# Reading Mutations at a Hydrolase's Strand Edge

The surface covered by this 78-residue minibinder is an exposed β-strand and the helix beside it, where aromatic and aliphatic side chains lie among lysines. It belongs to the target, a predicted metal-dependent hydrolase from Romboutsia.

Target sequence: MHEIKYKDNSIKYSIIKKSNIKNIYIKVKYPGIVTVTSPSDISNFHINDLLKSKIHWILNKLHELDEINFSTKKLELIDGDNIYYLGSPYTLRINNNKFLSKNSIYLKENEFIVDISSHIGISNRRNVIYELLKEWFITSGNKKIKERLNIYSKILNIYPENIKVKEQKTTWGTCSSLGNIYINWRIFLAPIDIIDYVLVHELCHLKHMNHSKEFWNLVESVIPNYKNKRKYLRDNSNKLKI

Starting binder: MYFIFVFRNGRPVLEILADDDDNVQSVTVYTDEGTKFYPLGELSDEEKEELREELEEIFEEMEEDFEELFEELLRRLR

Here is the predicted structure of the unmutated complex.
Amino acid sequence: MHEIKYKDNSIKYSIIKKSNIKNIYIKVKYPGIVTVTSPSDISNFHINDLLKSKIHWILNKLHELDEINFSTKKLELIDGDNIYYLGSPYTLRINNNKFLSKNSIYLKENEFIVDISSHIGISNRRNVIYELLKEWFITSGNKKIKERLNIYSKILNIYPENIKVKEQKTTWGTCSSLGNIYINWRIFLAPIDIIDYVLVHELCHLKHMNHSKEFWNLVESVIPNYKNKRKYLRDNSNKLKI
Amino acid sequence: MYFIFVFRNGRPVLEILADDDDNVQSVTVYTDEGTKFYPLGELSDEEKEELREELEEIFEEMEEDFEELFEELLRRLR
Repeated sequence: MHEIKYKDNSIKYSIIKKSNIKNIYIKVKYPGIVTVTSPSDISNFHINDLLKSKIHWILNKLHELDEINFSTKKLELIDGDNIYYLGSPYTLRINNNKFLSKNSIYLKENEFIVDISSHIGISNRRNVIYELLKEWFITSGNKKIKERLNIYSKILNIYPENIKVKEQKTTWGTCSSLGNIYINWRIFLAPIDIIDYVLVHELCHLKHMNHSKEFWNLVESVIPNYKNKRKYLRDNSNKLKI
Repeated sequence: MYFIFVFRNGRPVLEILADDDDNVQSVTVYTDEGTKFYPLGELSDEEKEELREELEEIFEEMEEDFEELFEELLRRLR
């Protein structure tokens, strides 16, 4: 175990030597694990000097990982949790009712009201509430996205074959070659102007399949500050989940 | 979450951010002309092709320790 110091901080790291590699690899992992994989012919002193020269950068990345980890924590989905919708927080209110035959969720004022049967076991309650929220977001998202589509299709004079809100693992939106647009239900946690950006981005793919200059000129014609929307998604993507 | 930084001849060439299941979230490529950032959830087909080409050049000399992560990343760029 090796160590370097910077101001009031110290960074401990381990070194793995490999004979068949040419590059130095530095792995920085939450909550503060640093591992260096290095060619065998590079001295530990050289590795230490490299890390010293990059110490401020390593500390910034460790801080960045702390923020990502804090912001990506799963909600427990208990009474009083905040659920964001269209960029605004709504309070989760859970009513346990032993006479219920059907679980339900609805939005009233600034609250998500969940009515669930008290017969649901404790270990299953989070999953039931999650699925109710997901179904609510898909249903409400489909209505909202069609409202927004009507606005932006007219502005762009671009009309998709179909649009649907669904679960997607890695993307906020996609556009198929058949003209179908799919929107990730989780985008509806974000403010409406971010949702609009995702929609406009996919609409513009109906005219320009690649992210050419012409594509971005078209996006900018409708959303002049689109670079801010891209930045928001980059910075907040791990926060847009339940 | 973790970062992997790749240094070649004392210079940074690549930064990968991945979750604990090795799903890559973003890639940053360091070139002589500047730094290019690729958030994997928002890449165009053109950006995917650009990134794939840069990664293949960088990883031509990679050994097996990172091969699995690299192969999965390339699969996502297709």

The binder's first strand pairs with the target's through backbone hydrogen bonds: F3 with target V28, F5 with target I26, and F7 with target I24. Residues belong to the binder unless marked as the target's.

All structures and binding outcomes here are computed, not measured. Each mutant is made from the current lead, initially the starting binder, and replaces it only if predicted binding is stronger.

## V6F/D20Q

First-strand V6 rests against target N23 and Y25, while loop residue D20 grazes target K29. What do phenylalanine and glutamine do here?

Prediction: The modelled interaction gets weaker. F6 keeps only target Y25, which M62 loses, and Q20 has no lasting contact. The larger ring may crowd this patch.

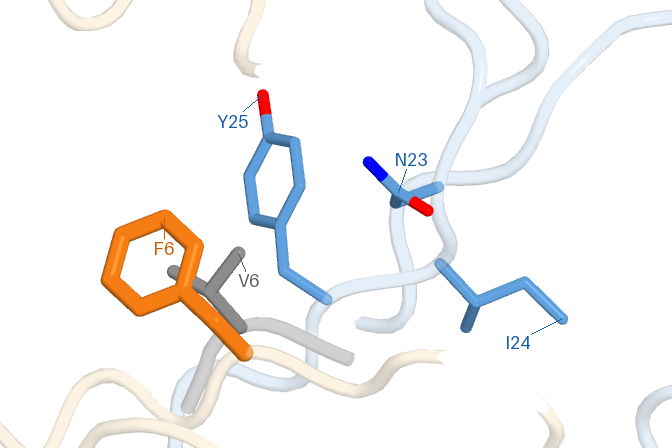
V6F beside target N23, I24 and Y25, with the old side chain gray, the new one orange and target residues blue. Dashes in these pictures mark polar contacts in a single prediction; the text counts only contacts that most of the models share.

## F7D/E15T

F7 nestles against target I26, L50 and K54, and second-strand E15 forms a salt bridge with target K61. How do aspartate and threonine compare?

Prediction: Predicted binding is weaker. Both new residues merely skim the target, and the binder shifts. Lost packing, strand pairing and charge attraction could all contribute.

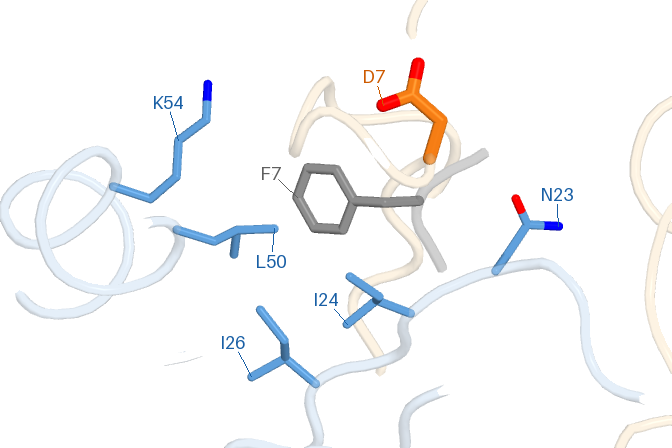
F7D with target N23, I24, I26, L50 and K54.

## I4A/D65M

First-strand I4 brushes target Y25, I26 and K27, while loop residue D65 pairs with the charge of target K18. What follows from alanine and methionine?

Prediction: Predicted binding hardly changes. A4 remains marginal, M65 meets target T37, and new contacts elsewhere may offset the lost salt bridge.

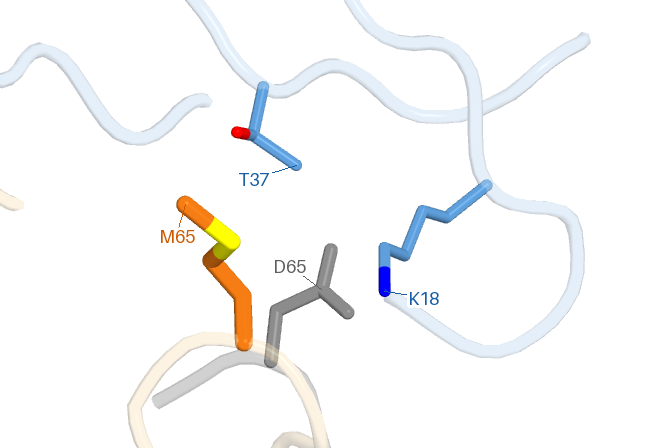
D65M with target K18 and T37, the old binder overlaid on the new pose.

## I4V/Q25F

I4 sits loosely over the target strand, and third-strand Q25 has no regular partner. Do valine and phenylalanine matter?

Prediction: The modelled interaction stays about level. V4 settles against target K27 and R76 reaches target T170, apparently adding little, while F25 stays unengaged.

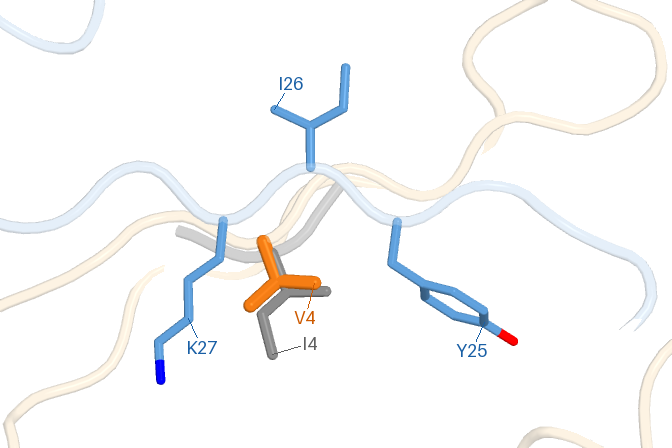
I4V with target Y25, I26 and K27.

## Q25M/E47K

Neither Q25 nor first-helix E47 holds a target contact. What happens with methionine and a reversed charge?

Prediction: Little changes in predicted binding. L17 gains target I68, but both mutated residues remain outside the interface, which probably explains the tolerance.

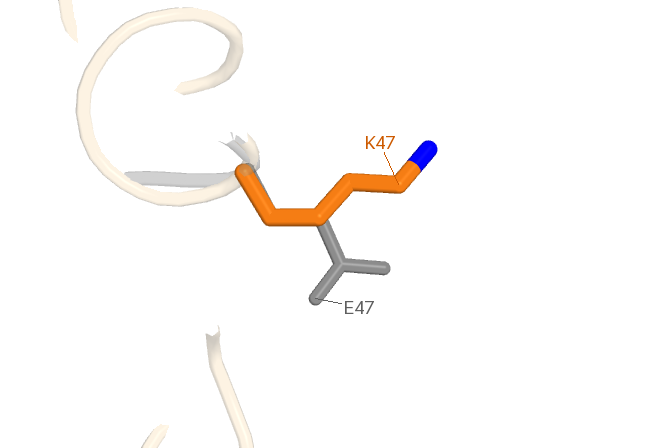
E47K, the old binder overlaid on the new pose, with no target residue near enough to draw.

## F5A

F5, midway along the paired strand, presses against target I26, V28, W57 and K61. What does removing its ring do?

Prediction: The modelled interaction gets stronger, and this mutant becomes the current lead. A5 keeps the backbone bond and touches target W57. G10 now hydrogen-bonds to target K54 and E15 to target W57, while L17 meets target I68. The small side chain probably lets its neighbours settle against the target helix.

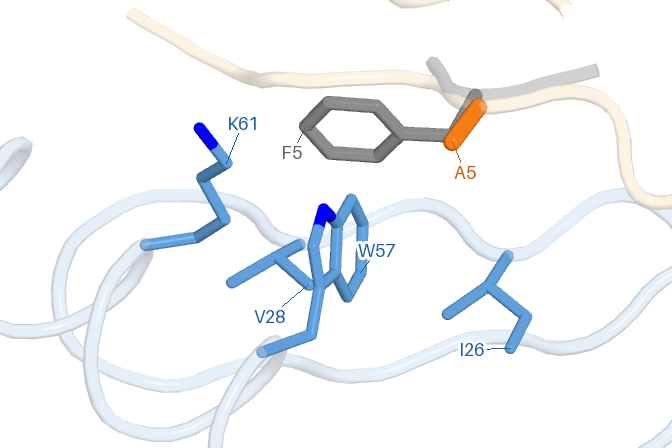
F5A with target I26, V28, W57 and K61.

## I4F/F7D

I4 now leans on target K27, and F7 on target I26, K54 and W57. What if position 4 gains a ring while position 7 becomes acidic?

Prediction: Predicted binding is far weaker. The strand pairing slips, with F4 bonding to target I26 and Y2 to target V28, while D7 is almost disengaged. Aspartate probably suits this greasy site poorly, though the mutations' effects cannot be separated.

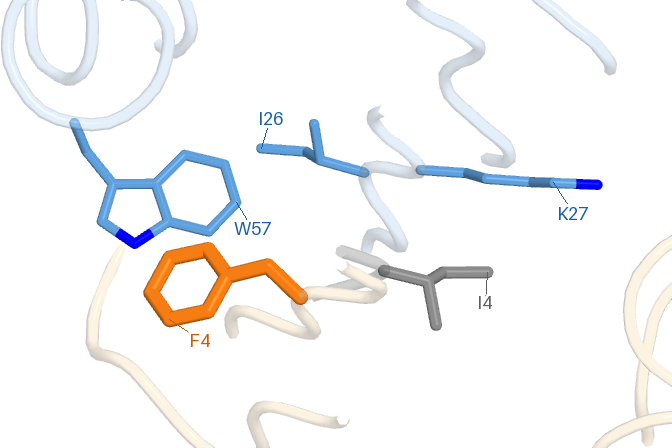
I4F with target I26, K27 and W57.

## F7Y/D45F

F7 lies between the target's strand and helix, while first-helix D45 touches target N210. How do tyrosine and phenylalanine fare?

Prediction: The modelled interaction weakens. Y7 trades target W57 for target L50, G10 loses its bond to target K54, and F45 meets target M209. The added hydroxyl may disturb a close fit, but D45F could also be responsible.

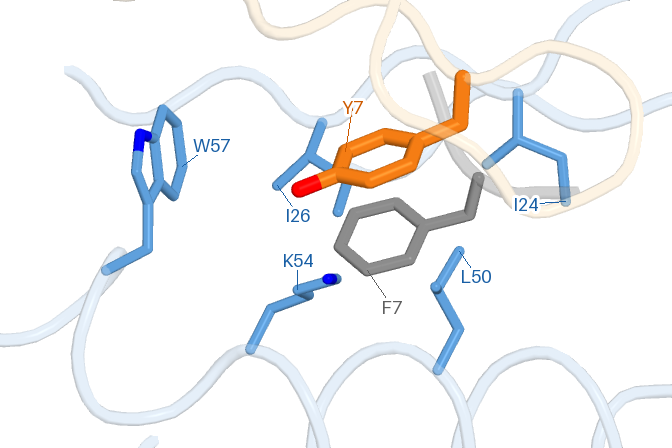
F7Y with target I24, I26, L50, K54 and W57.

## Y2M/E61K

First-strand Y2 lies against target K27 and K29, and first-helix E61 grazes target N23. What do methionine and lysine bring?

Prediction: They bring weaker predicted binding. M2 retains both lysines, K61 has no partner, and F7 loses target W57. A flat ring may support the lysine chains better, or extra positive charge may be unwelcome.

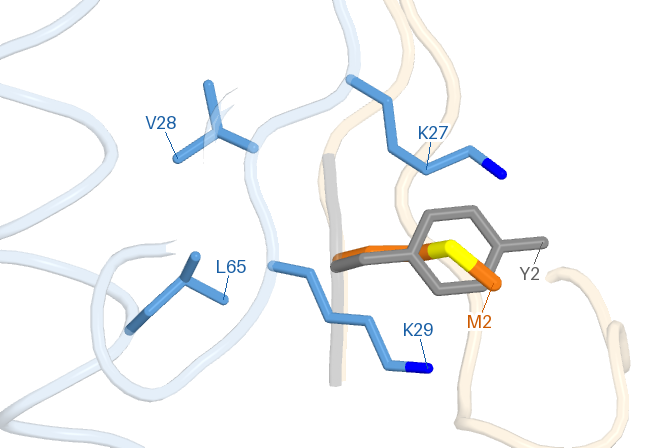
Y2M with target K27, V28, K29 and L65.

## I4Y/E63G

I4 contacts target K27, while loop residue E63 has no lasting partner. What comes of tyrosine and glycine?

Prediction: Predicted binding is stronger, and both mutations enter the current lead. Y4 spans target Y25 and K27, G63 brushes target K22, and E64 gains target I21 and N23. Broader aromatic coverage and a more flexible loop may both help.

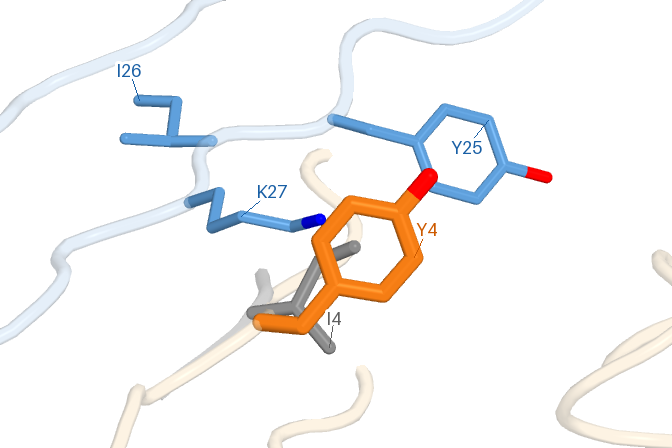
I4Y with target Y25, I26 and K27.

## E15K

E15 hydrogen-bonds to target W57 and forms a salt bridge with target K61. What does reversing its charge do?

Prediction: The modelled interaction gets much weaker. K15 still touches target W57, but both polar links disappear. Repulsion from nearby target K61 probably compounds the loss.

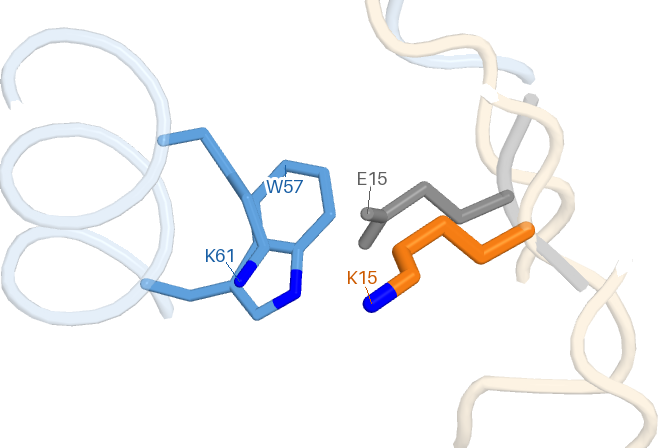
E15K with target W57 and K61.

## Y30E

The binder's third-strand Y30 only skims target W57 and K61. How does glutamate compare?

Prediction: Predicted binding comes out weaker. E30 makes no lasting contact, even with the lysine. So small a change in contacts leaves the result unexplained.

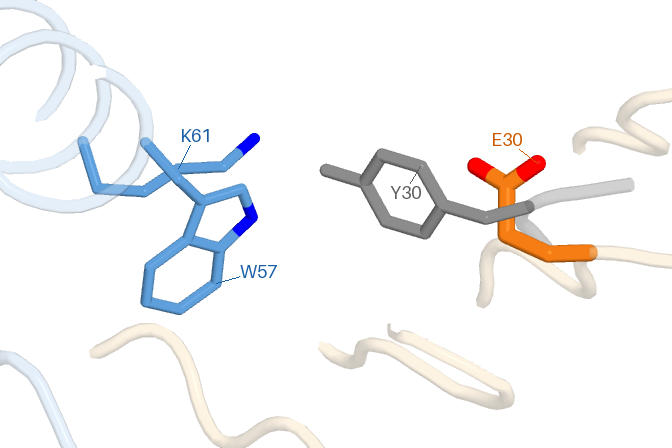
Y30E with target W57 and K61.

## L17M/G41M

Second-strand L17 rests on target I68, and loop residue G41 brushes target T170 and W172. What do two methionines change?

Prediction: The modelled strength is much the same. M17 keeps target I68, while M41 lies along target T170, T171 and W172 and adds a backbone bond. M1 loses target I68, perhaps offsetting those gains.

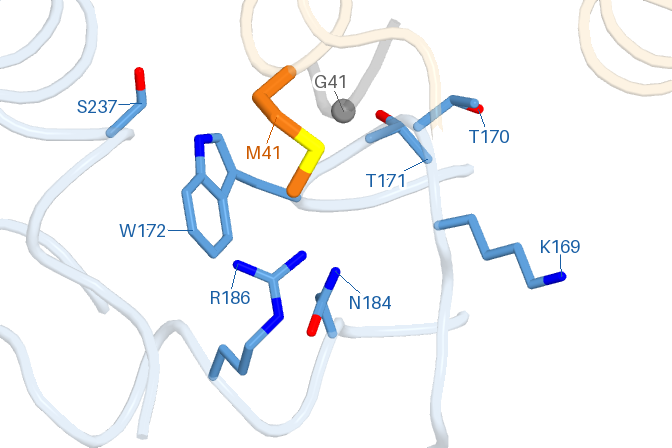
G41M with target K169, T170, T171, W172, N184, R186 and S237.

## D20G/M62I

D20 grazes target K29, and first-helix M62 sits against target N23. What happens with glycine and isoleucine?

Prediction: The modelled interaction becomes weaker. G20 has no partner, I62 scarcely reaches the target, and D65 replaces E64 beside target I21 and N23. The branched side chain may unsettle the adjoining loop, although glycine could contribute too.

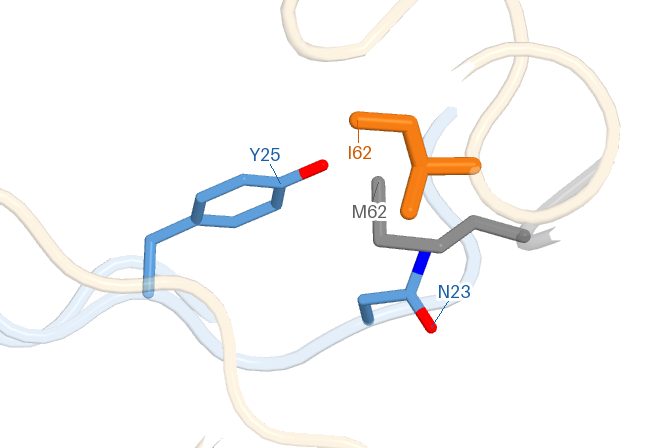
M62I with target N23 and Y25.

## Y2D

The ring of Y2 supports target K27 and K29. How does a negative charge fare beside these lysines?

Prediction: Predicted binding is far weaker, and the binder can no longer be placed reliably, so its contacts are uncertain. Charge on a short side chain apparently cannot replace the ring's broad surface.

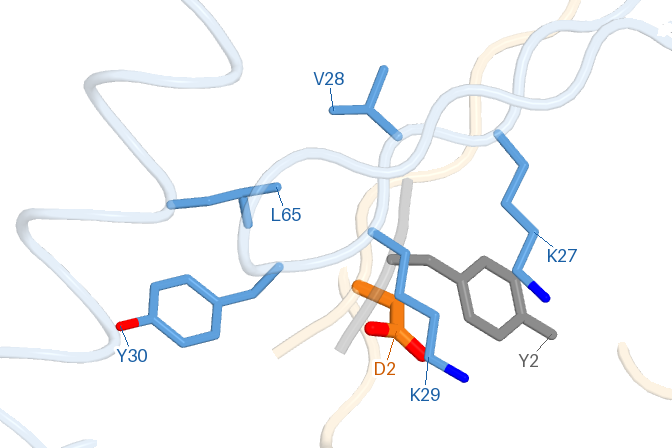
Y2D with target K27, V28, K29, Y30 and L65.

## G41Q/E64D

G41 skims target T170 and W172, while loop residue E64 touches target I21 and hydrogen-bonds to target K22, N23 and Y25. What do glutamine and the shorter acid do?

Prediction: The modelled interaction holds roughly steady. Neither new residue stays in contact, but D65 meets target I21 and F70 meets target Y25, suggesting that neighbours compensate.

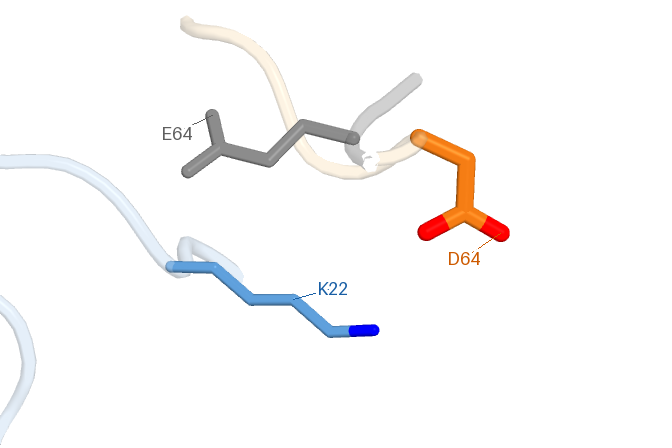
E64D with target K22, the old binder overlaid on the new pose.

## E47L/F59V

In the first helix, E47 has no target partner and F59 just reaches target Y25. Do leucine and valine make a difference?

Prediction: The modelled interaction strengthens, making this the current lead. Neither new residue engages the target, and E64 loses contacts. However, Y4 gains target I26, Y30 hydrogen-bonds to target W57, and E67 to target Y25. The benefit seems indirect, perhaps through repacking of the binder.

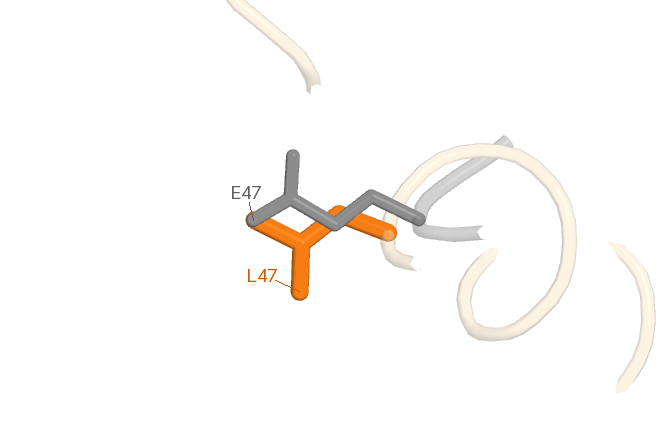
E47L, the old binder overlaid on the new pose, with no target residue near enough to draw.

## Y4L/F7I

Y4 covers target Y25, I26 and K27, and F7 meets target I26, K54 and W57. What if both become aliphatic?

Prediction: Predicted binding is weaker. L4 keeps only target K27, while I7 retains its backbone bond and lies against target I24, I26 and L50. The binder shifts, and Y30 and E67 lose their hydrogen bonds. One or both rings probably help position it.

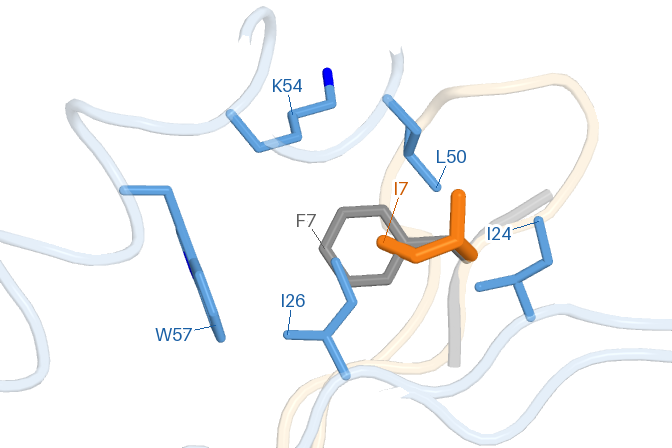
F7I with target I24, I26, L50, K54 and W57.

## The design and its target

The best design carries I4Y/F5A/E47L/F59V/E63G. Its interface is confidently modelled, and its predicted binding is far stronger than the starting binder's.

Final sequence: MYFYAVFRNGRPVLEILADDDDNVQSVTVYTDEGTKFYPLGELSDELKEELREELEEIVEEMGEDFEELFEELLRRLR

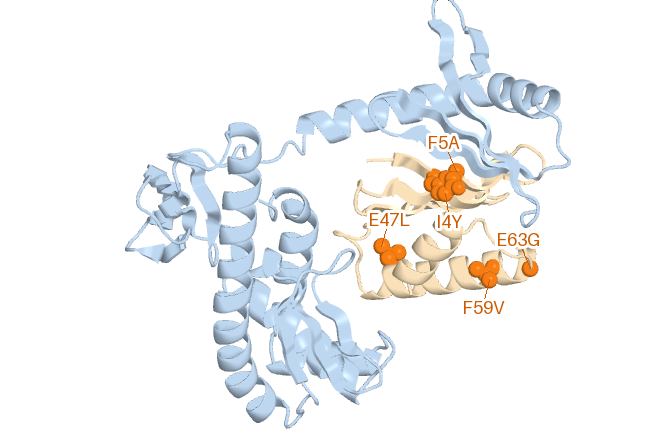
The final complex, with the target pale blue, the binder pale orange and mutated side chains as orange spheres.

The predictions favor a strand paired through positions 3, 5 and 7 with target V28, I26 and I24. Single mutations give the clearest guidance: alanine over phenylalanine at 5, tyrosine over an acid at 2 and 30, and glutamate over lysine at 15, facing target K61. Paired mutations suggest tyrosine at 4, across target Y25 and K27, and phenylalanine at 7, against target I26, K54 and W57. F3 also meets the target helix, though no mutant tests it.

The loop contacts at 64 and 65 appear replaceable, and extra contacts around 41 bring no evident gain. The predictions argue against a bulky ring at 5, positive charge at 15 and aspartate at 2 or, less certainly, 7.